Client: The target is a colicin E3/pyocin S6 family cytotoxin from Paraburkholderia, possibly just one domain of it: MATLNAGGNGGDGRQTNPSKADSPVWQGLNNAGKGIKTDGQLFYEWDYTHSDIEVYNKRGEHLGSMDPVTGQIYKPAVRGRTLNR

The starting antibody Fv is: VH: DVQLQESGPSLVKPSQTLSLTCSVTGDSVTSDIWSWIRKFPGNRLEYMGYVDIGGNAGYNPSLKSRISITRDTSKNQYYLDLNSVTTEDTATYYCANYPGEYWGQGTLVTVSA VL: DIVLTQSPATLSVTPGNSVSLSCRASQSISNNLHWYQQKSHESPRLLIKYASDLESGIPSRFRGRGRGTRFRLSINSVETEDFGMYFCQQAKDEIETFGGGTKLEIK

Consultant: All the structures and binding effects here are computed, not measured, and may be mistaken.

Client: Numbering sequentially along each chain, take VH Y98F. This CDR-H3 tyrosine lies against target E61 and R79, and hydrogen-bonds to the G80 backbone and, through its own backbone, to R59. Is the mutation bad news for binding?

Consultant: Yes, predicted binding suffers, so the start remains the reference. Phenylalanine keeps the other contacts but has no hydroxyl to offer target G80, which probably explains the loss.

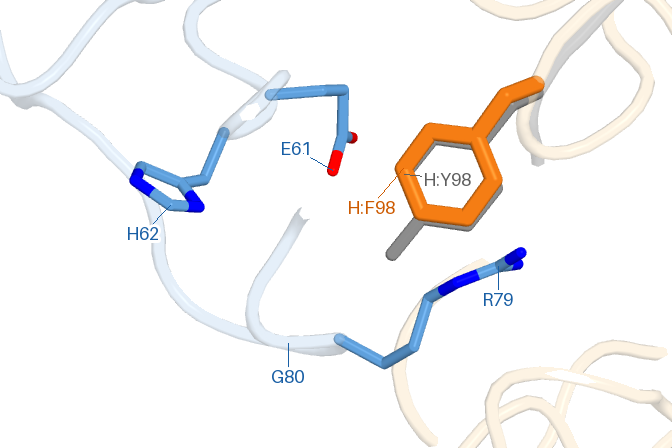
VH Y98F near target E61, H62, R79 and G80, with the old side chain gray, the new one orange and target residues blue. Here and below, any dashes link polar atoms that lie close in one sampled model; a bond that most other predictions lack is treated as absent in the text.

Client: VH G54, in CDR-H2, has no lasting contact with the target. What would you anticipate from G54A?

Consultant: A large predicted improvement, making this candidate the reference. The new methyl group rests against target I73. It likely covers some hydrophobic surface, and replacing glycine may also steady the loop.

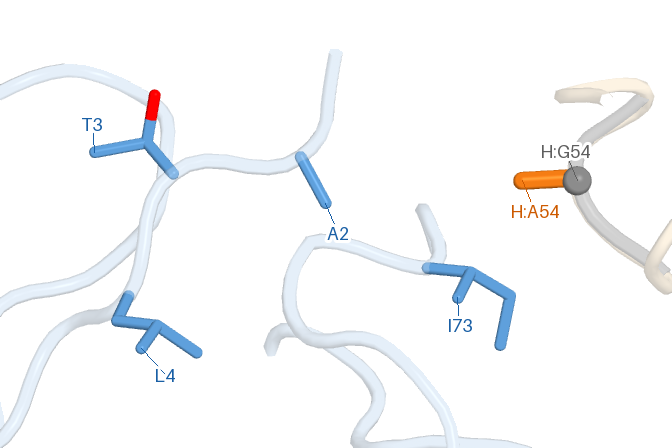
VH G54A with target A2, T3, L4 and I73.

Client: VH S31, in CDR-H1, touches target L42. Will the target be held less tightly after S31A?

Consultant: No, about equally tightly in the model, and the reference stands. Alanine touches target Q41 instead, so the serine hydroxyl seems dispensable.

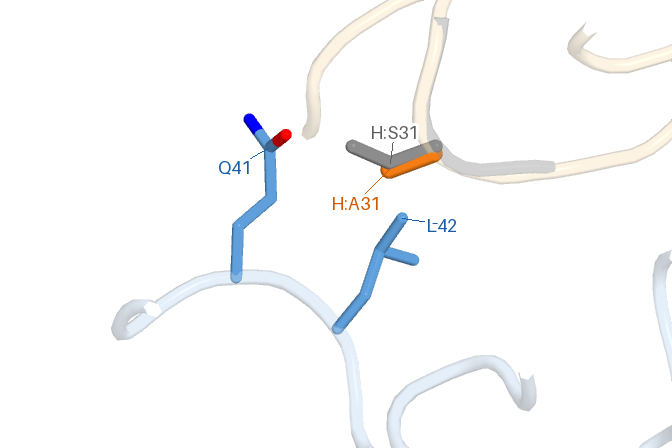
VH S31A beside target Q41 and L42.

Client: Consider VH S28A+N97T+P99R with VL Y50L. VH S28 and N97 graze target Q41 and R59 respectively, and VH P99 meets target E61. VL Y50 hydrogen-bonds to that glutamate and lies against it, G80 and T82. Is binding more or less avid?

Consultant: Far less avid, the prediction says, so none is kept. VH A28 and T97 remain marginal. VH R99 hydrogen-bonds to the backbone of target H62 and V78, but brings positive charge close to R79. VL L50 retains only target G80, and VH Y98 loses its hold on R59, E61 and G80. Repulsion and lost hydrogen bonds could both contribute, but no single mutation can be blamed.

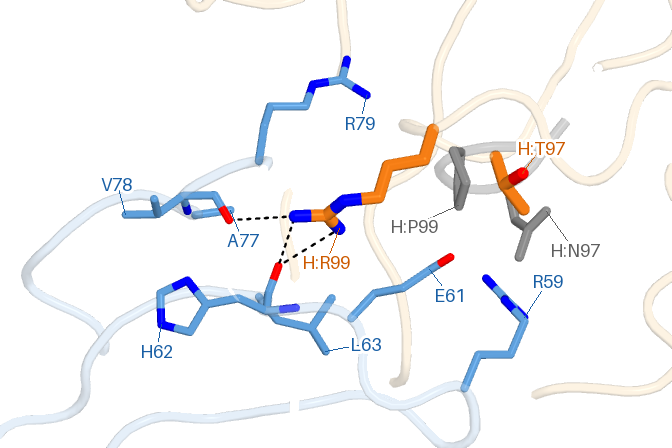
VH P99R and N97T amid target R59, E61, H62, L63, A77, V78 and R79.

Client: Now VH S28N+Y98R with VL Y50Q+E96V. VH S28 brushes target Q41, the two tyrosines both contact E61 and G80, and VL E96 forms a salt bridge with target R79. Does this spell trouble?

Consultant: Yes, predicted binding falls sharply, and the reference stays. The candidate has no reliable placement on the target, so its contacts are unknown. Adding an arginine while removing an acid near target R79 is plausibly unfavorable, though these mutations are not separated.

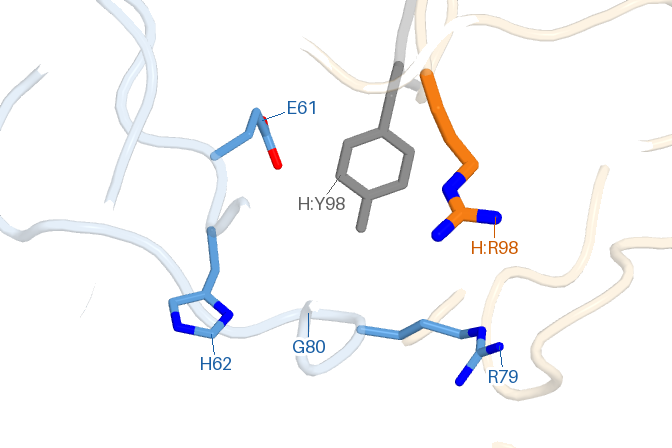
VH Y98R with target E61, H62, R79 and G80.

Client: VL A91, in CDR-L3, only skims target R79. What do you expect from A91V?

Consultant: A decline in computed binding, so alanine stays. Valine skims the same arginine, and the contacts don't explain the difference.

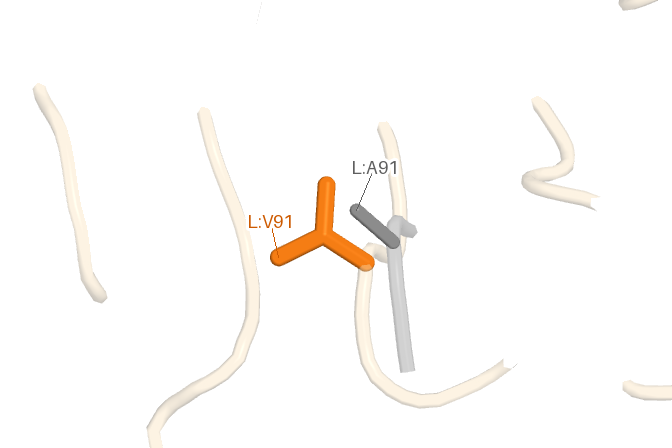
VL A91V, with no target residue near enough to draw.

Client: VL D93 also has a faint contact with target R79. Does D93Y loosen the grip?

Consultant: Yes, the modelled grip is looser, and we keep aspartate. Tyrosine finds no consistent contact. The acid may help by attracting the arginine from a distance.

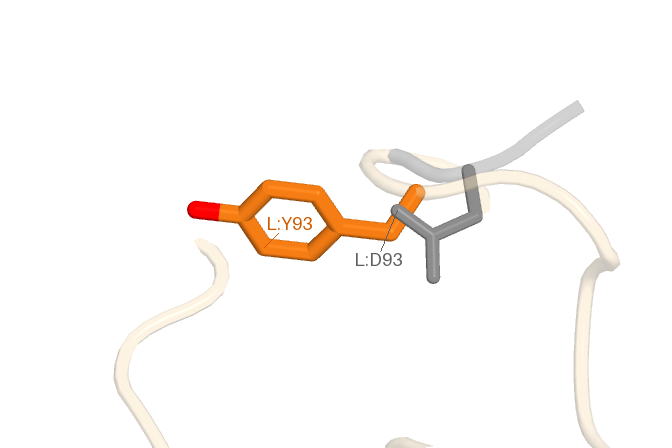
VL D93Y, with no target residue within drawing range.

Client: VL Y50, in CDR-L2, hydrogen-bonds to target E61 and also touches G80 and T82. Does Y50R raise or lower avidity?

Consultant: Apparently neither: the prediction hardly moves, and the reference holds. Arginine forms a salt bridge with target E61 and keeps T82 but loses G80. The charge pair perhaps offsets the loss of the ring.

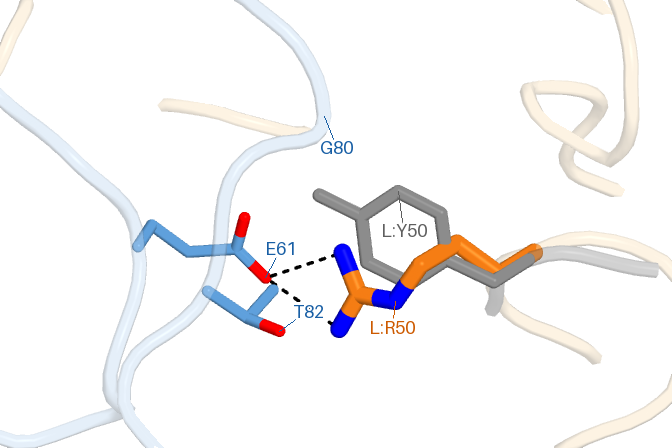
VL Y50R beside target E61, G80 and T82.

Client: VH I53, in CDR-H2, sits against target L63 and I73. Is I53V bad news?

Consultant: Yes, binding is expected to weaken, so isoleucine remains. Valine reaches both residues, but being a carbon shorter it probably fills this hydrophobic patch less well.

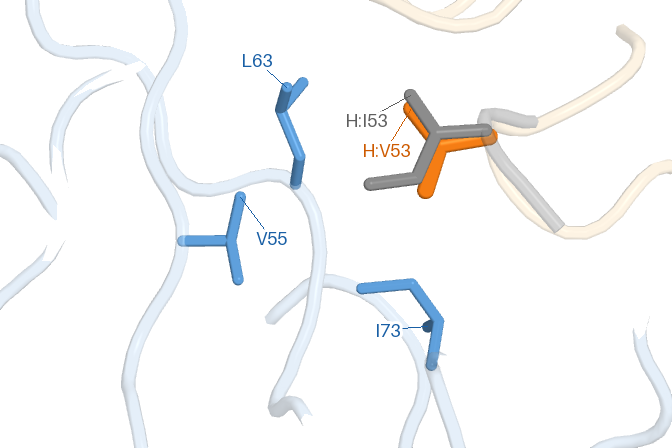
VH I53V with target V55, L63 and I73.

Client: Return to VH Y98, with its contacts to target R59, E61, R79 and G80. What would you anticipate from Y98E?

Consultant: A steep predicted decline, leaving the reference in place. Glutamate keeps the backbone bond to target R59 and gains a salt bridge with R79, but loses E61 and G80. VH Y102 also parts from target R59. The salt bridge seems a poor substitute for the ring and hydroxyl, and an acid may be unwelcome near target E61.

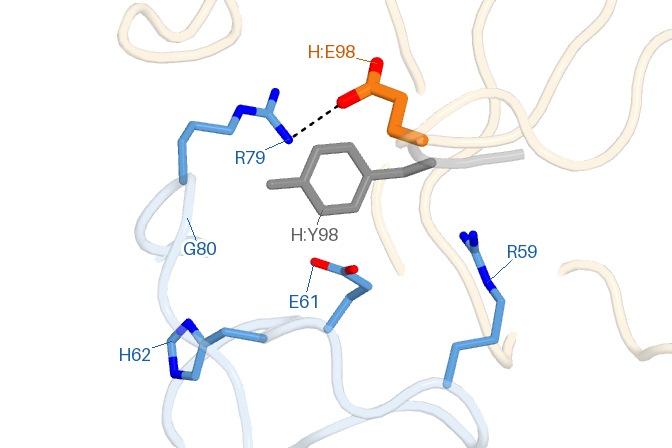
VH Y98E among target R59, E61, H62, R79 and G80.

Client: Will VH I53G, at the isoleucine touching target L63 and I73, make binding less tight?

Consultant: Yes, much less tight by prediction, and it is dropped. No dependable bound arrangement emerges. Together with valine, this suggests that the more hydrophobic bulk this position loses, the greater the cost.

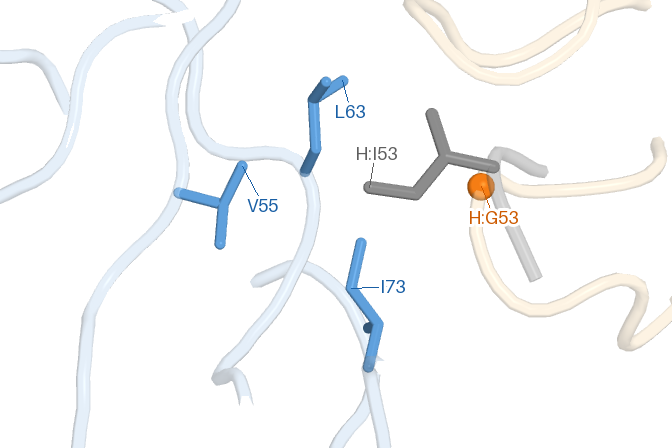
VH I53G with target V55, L63 and I73.

Client: What about VH Y98P, replacing the ring that lies against target E61 and R79? More avid or less?

Consultant: Less avid in the model, so tyrosine stays. Proline makes no stable contact, and VH E101 loses its salt bridge with target R59, although VH D32 gains a contact with N57. Proline may reshape CDR-H3. The contacts don't show why it costs less than glutamate.

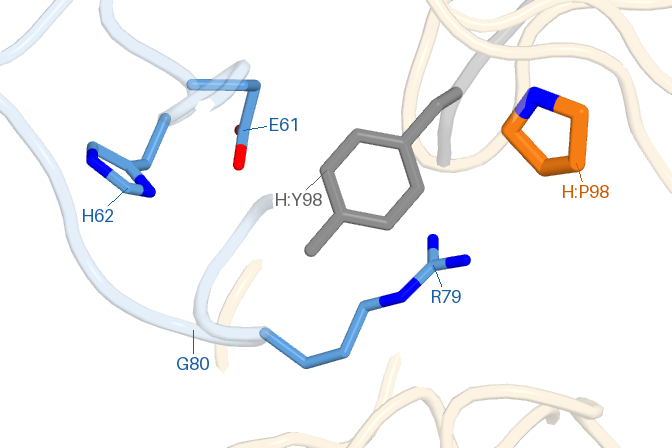
VH Y98P near target E61, H62, R79 and G80.

Client: VH D32, in CDR-H1, hydrogen-bonds to target N57 and forms a salt bridge with R59. Is D32F harmful?

Consultant: Yes, predicted binding suffers badly, and the reference is unchanged. The model cannot settle on a complex. Phenylalanine can make neither polar interaction and is probably too bulky for this spot.

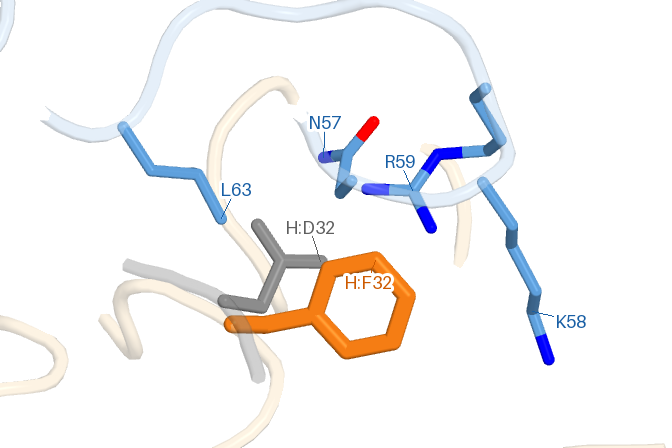
VH D32F, overlaid on the reference's pose, with target N57, K58, R59 and L63.

Client: Take VH T30S+S31A+P99Y+Y102E. VH T30 has no regular partner, while VH S31, P99 and Y102 touch target L42, E61 and R59 respectively. What outcome do you expect?

Consultant: A predicted improvement, and the whole set joins the reference. VH Y99 lies against target E61 and R79 and hydrogen-bonds to the H62 backbone, while VH E102 forms a salt bridge with R59. VH S30 and A31 make only glancing contacts.

Their neighbors adjust too. VH Y98 gives up target R59, E61 and G80, VL Y50 gains a hydrogen bond to the G80 backbone, and VL A91 and E96 close in on R79. The new ring and charge pair are plausible contributors, but the credit can't be divided. VH S31A was predicted to be neutral alone.

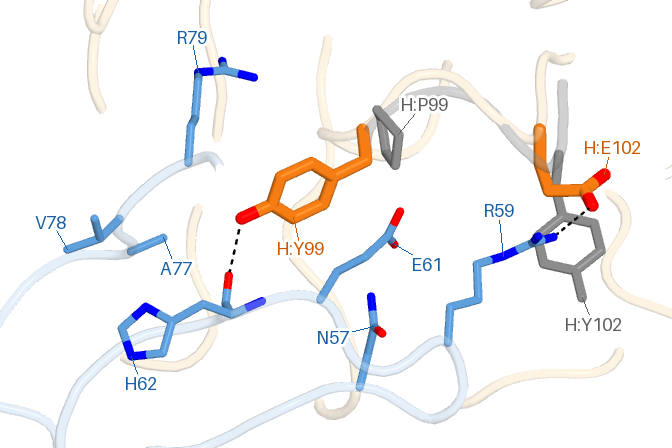
VH P99Y and Y102E with target N57, R59, E61, H62, A77, V78 and R79.

Client: VH A54 rests against target I73. Will the target be bound less tightly after A54S?

Consultant: No, more tightly according to the prediction, and this becomes the reference. Serine touches target Q72 and I73 and hydrogen-bonds to the I73 backbone. VH D52 and N56 also engage that isoleucine, though VH I53 loses target L63. Serine seems to preserve alanine's snug fit while adding a polar attachment.

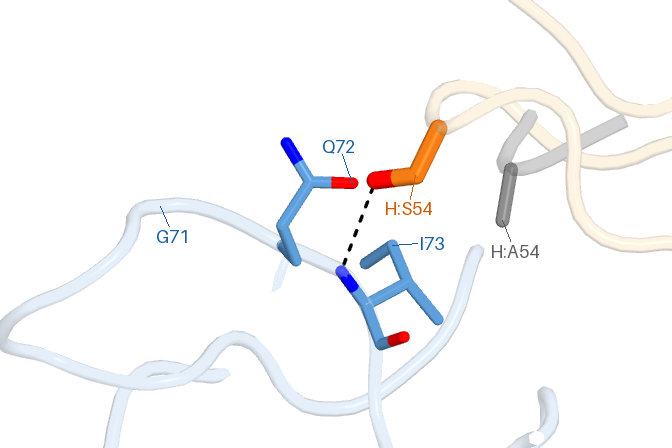
VH A54S beside target G71, Q72 and I73.

Client: VL N32, in CDR-L1, makes no sustained contact. After N32Y, is binding more or less avid?

Consultant: Neither, as far as the model shows, so the reference stands. Tyrosine lies against target R79, and the backbones of VL D93 and E94 hydrogen-bond to that arginine. These additions may matter little because it already has several partners.

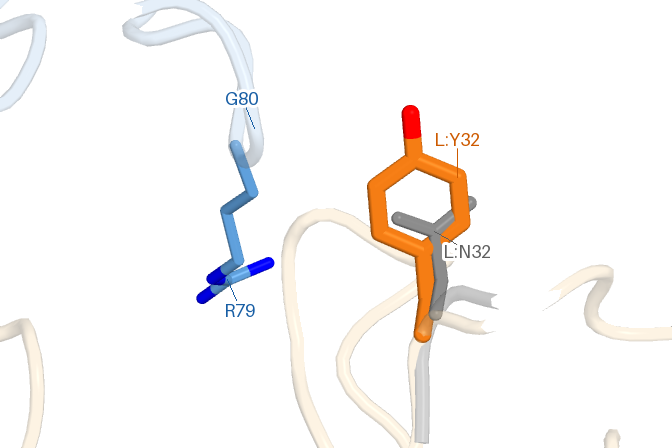
VL N32Y near target R79 and G80.

Client: VH Y99 touches target E61, H62 and R79 and hydrogen-bonds to the H62 backbone. Is Y99G bad news?

Consultant: Yes, computed binding drops heavily, and tyrosine is retained. Glycine only grazes target E61 and R79. That arginine loses its hydrogen bond with VH Y98 and its close fit against VL E96, while gaining a bond with VL H34. VH D32 pairs with target R59 but also nears the like-charged E61. The ring probably both fills space and organizes its neighbors, and glycine may slacken the loop.

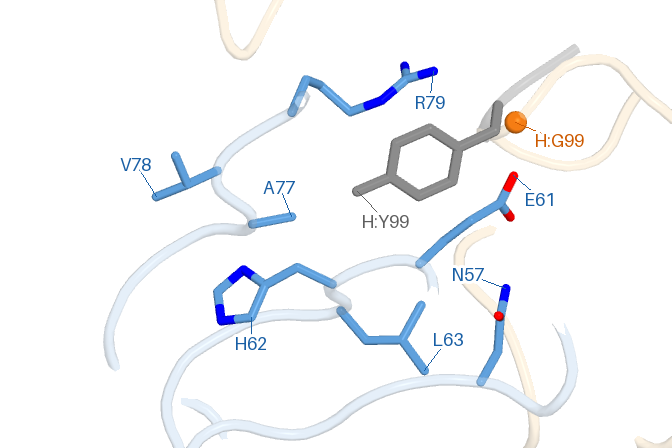
VH Y99G amid target N57, E61, H62, L63, A77, V78 and R79.

Client: And what would you anticipate from VL N32I, at the asparagine with no steady partner?

Consultant: Essentially no predicted change, so asparagine stays. Isoleucine and VL Y50 both gain contact with target R79, while VH Y98 loses its hydrogen bond there and VL E96 fits less closely. It looks like an even trade.

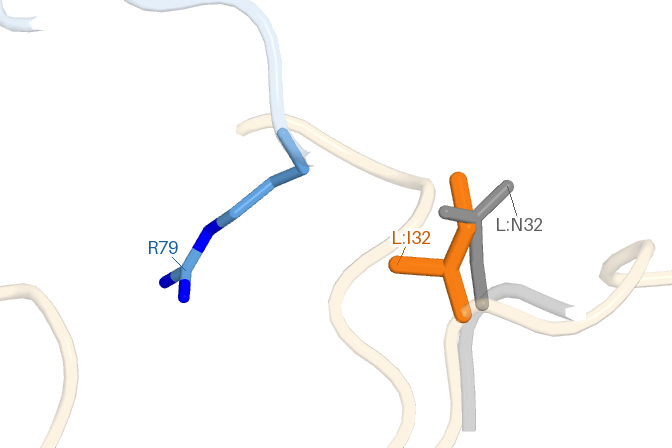
VL N32I beside target R79.

Client: Which design comes out best overall?

Consultant: The one carrying VH T30S+S31A+G54S+P99Y+Y102E, with VL unchanged. It is predicted to bind far better than the start, and its interface is modelled with confidence.

Its sequence is: VH: DVQLQESGPSLVKPSQTLSLTCSVTGDSVSADIWSWIRKFPGNRLEYMGYVDISGNAGYNPSLKSRISITRDTSKNQYYLDLNSVTTEDTATYYCANYYGEEWGQGTLVTVSA VL: DIVLTQSPATLSVTPGNSVSLSCRASQSISNNLHWYQQKSHESPRLLIKYASDLESGIPSRFRGRGRGTRFRLSINSVETEDFGMYFCQQAKDEIETFGGGTKLEIK

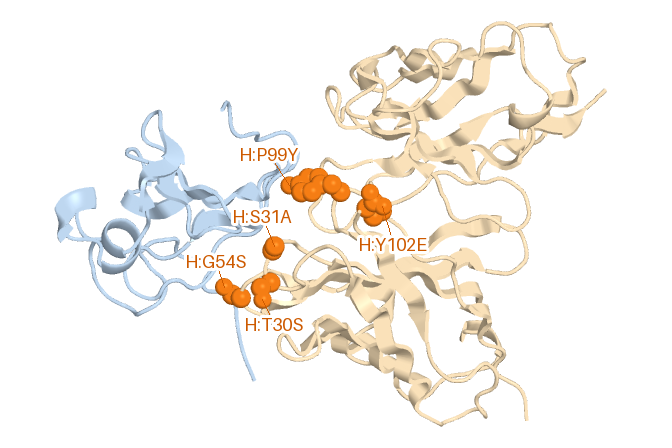
The whole final complex, with the target pale blue, the binder pale orange and side chains that differ from the start as orange spheres.

Client: So what does this target want from a binder?

Consultant: The predictions favor hydrophobic cover for target V55, L63 and I73, supplied by VH I33 and I53. Beside them, VH 54 does best with a small side chain that can hydrogen-bond to the target I73 backbone.

They favor tyrosines at VH 98 and 99, both against target R79, with the second also reaching E61 and the H62 backbone. Acids complement the target's basic loops: VH D27 pairs with K58, VH E101 and E102 with R59, and VL E96 with R79, though none of these pairs is tested alone. VH D32 supplies a hydrogen bond to target N57.

VH 31, VL 32 and VL 50 tolerate the single mutations tried, with no predicted gain. The predictions argue against shrinking VH I53, stripping the ring from VH Y99, replacing VH Y98, enlarging VL A91, or trading VH D32 or VL D93 for an aromatic. Extra positive charge near target R79 also looks risky, although that evidence comes only from combined mutations.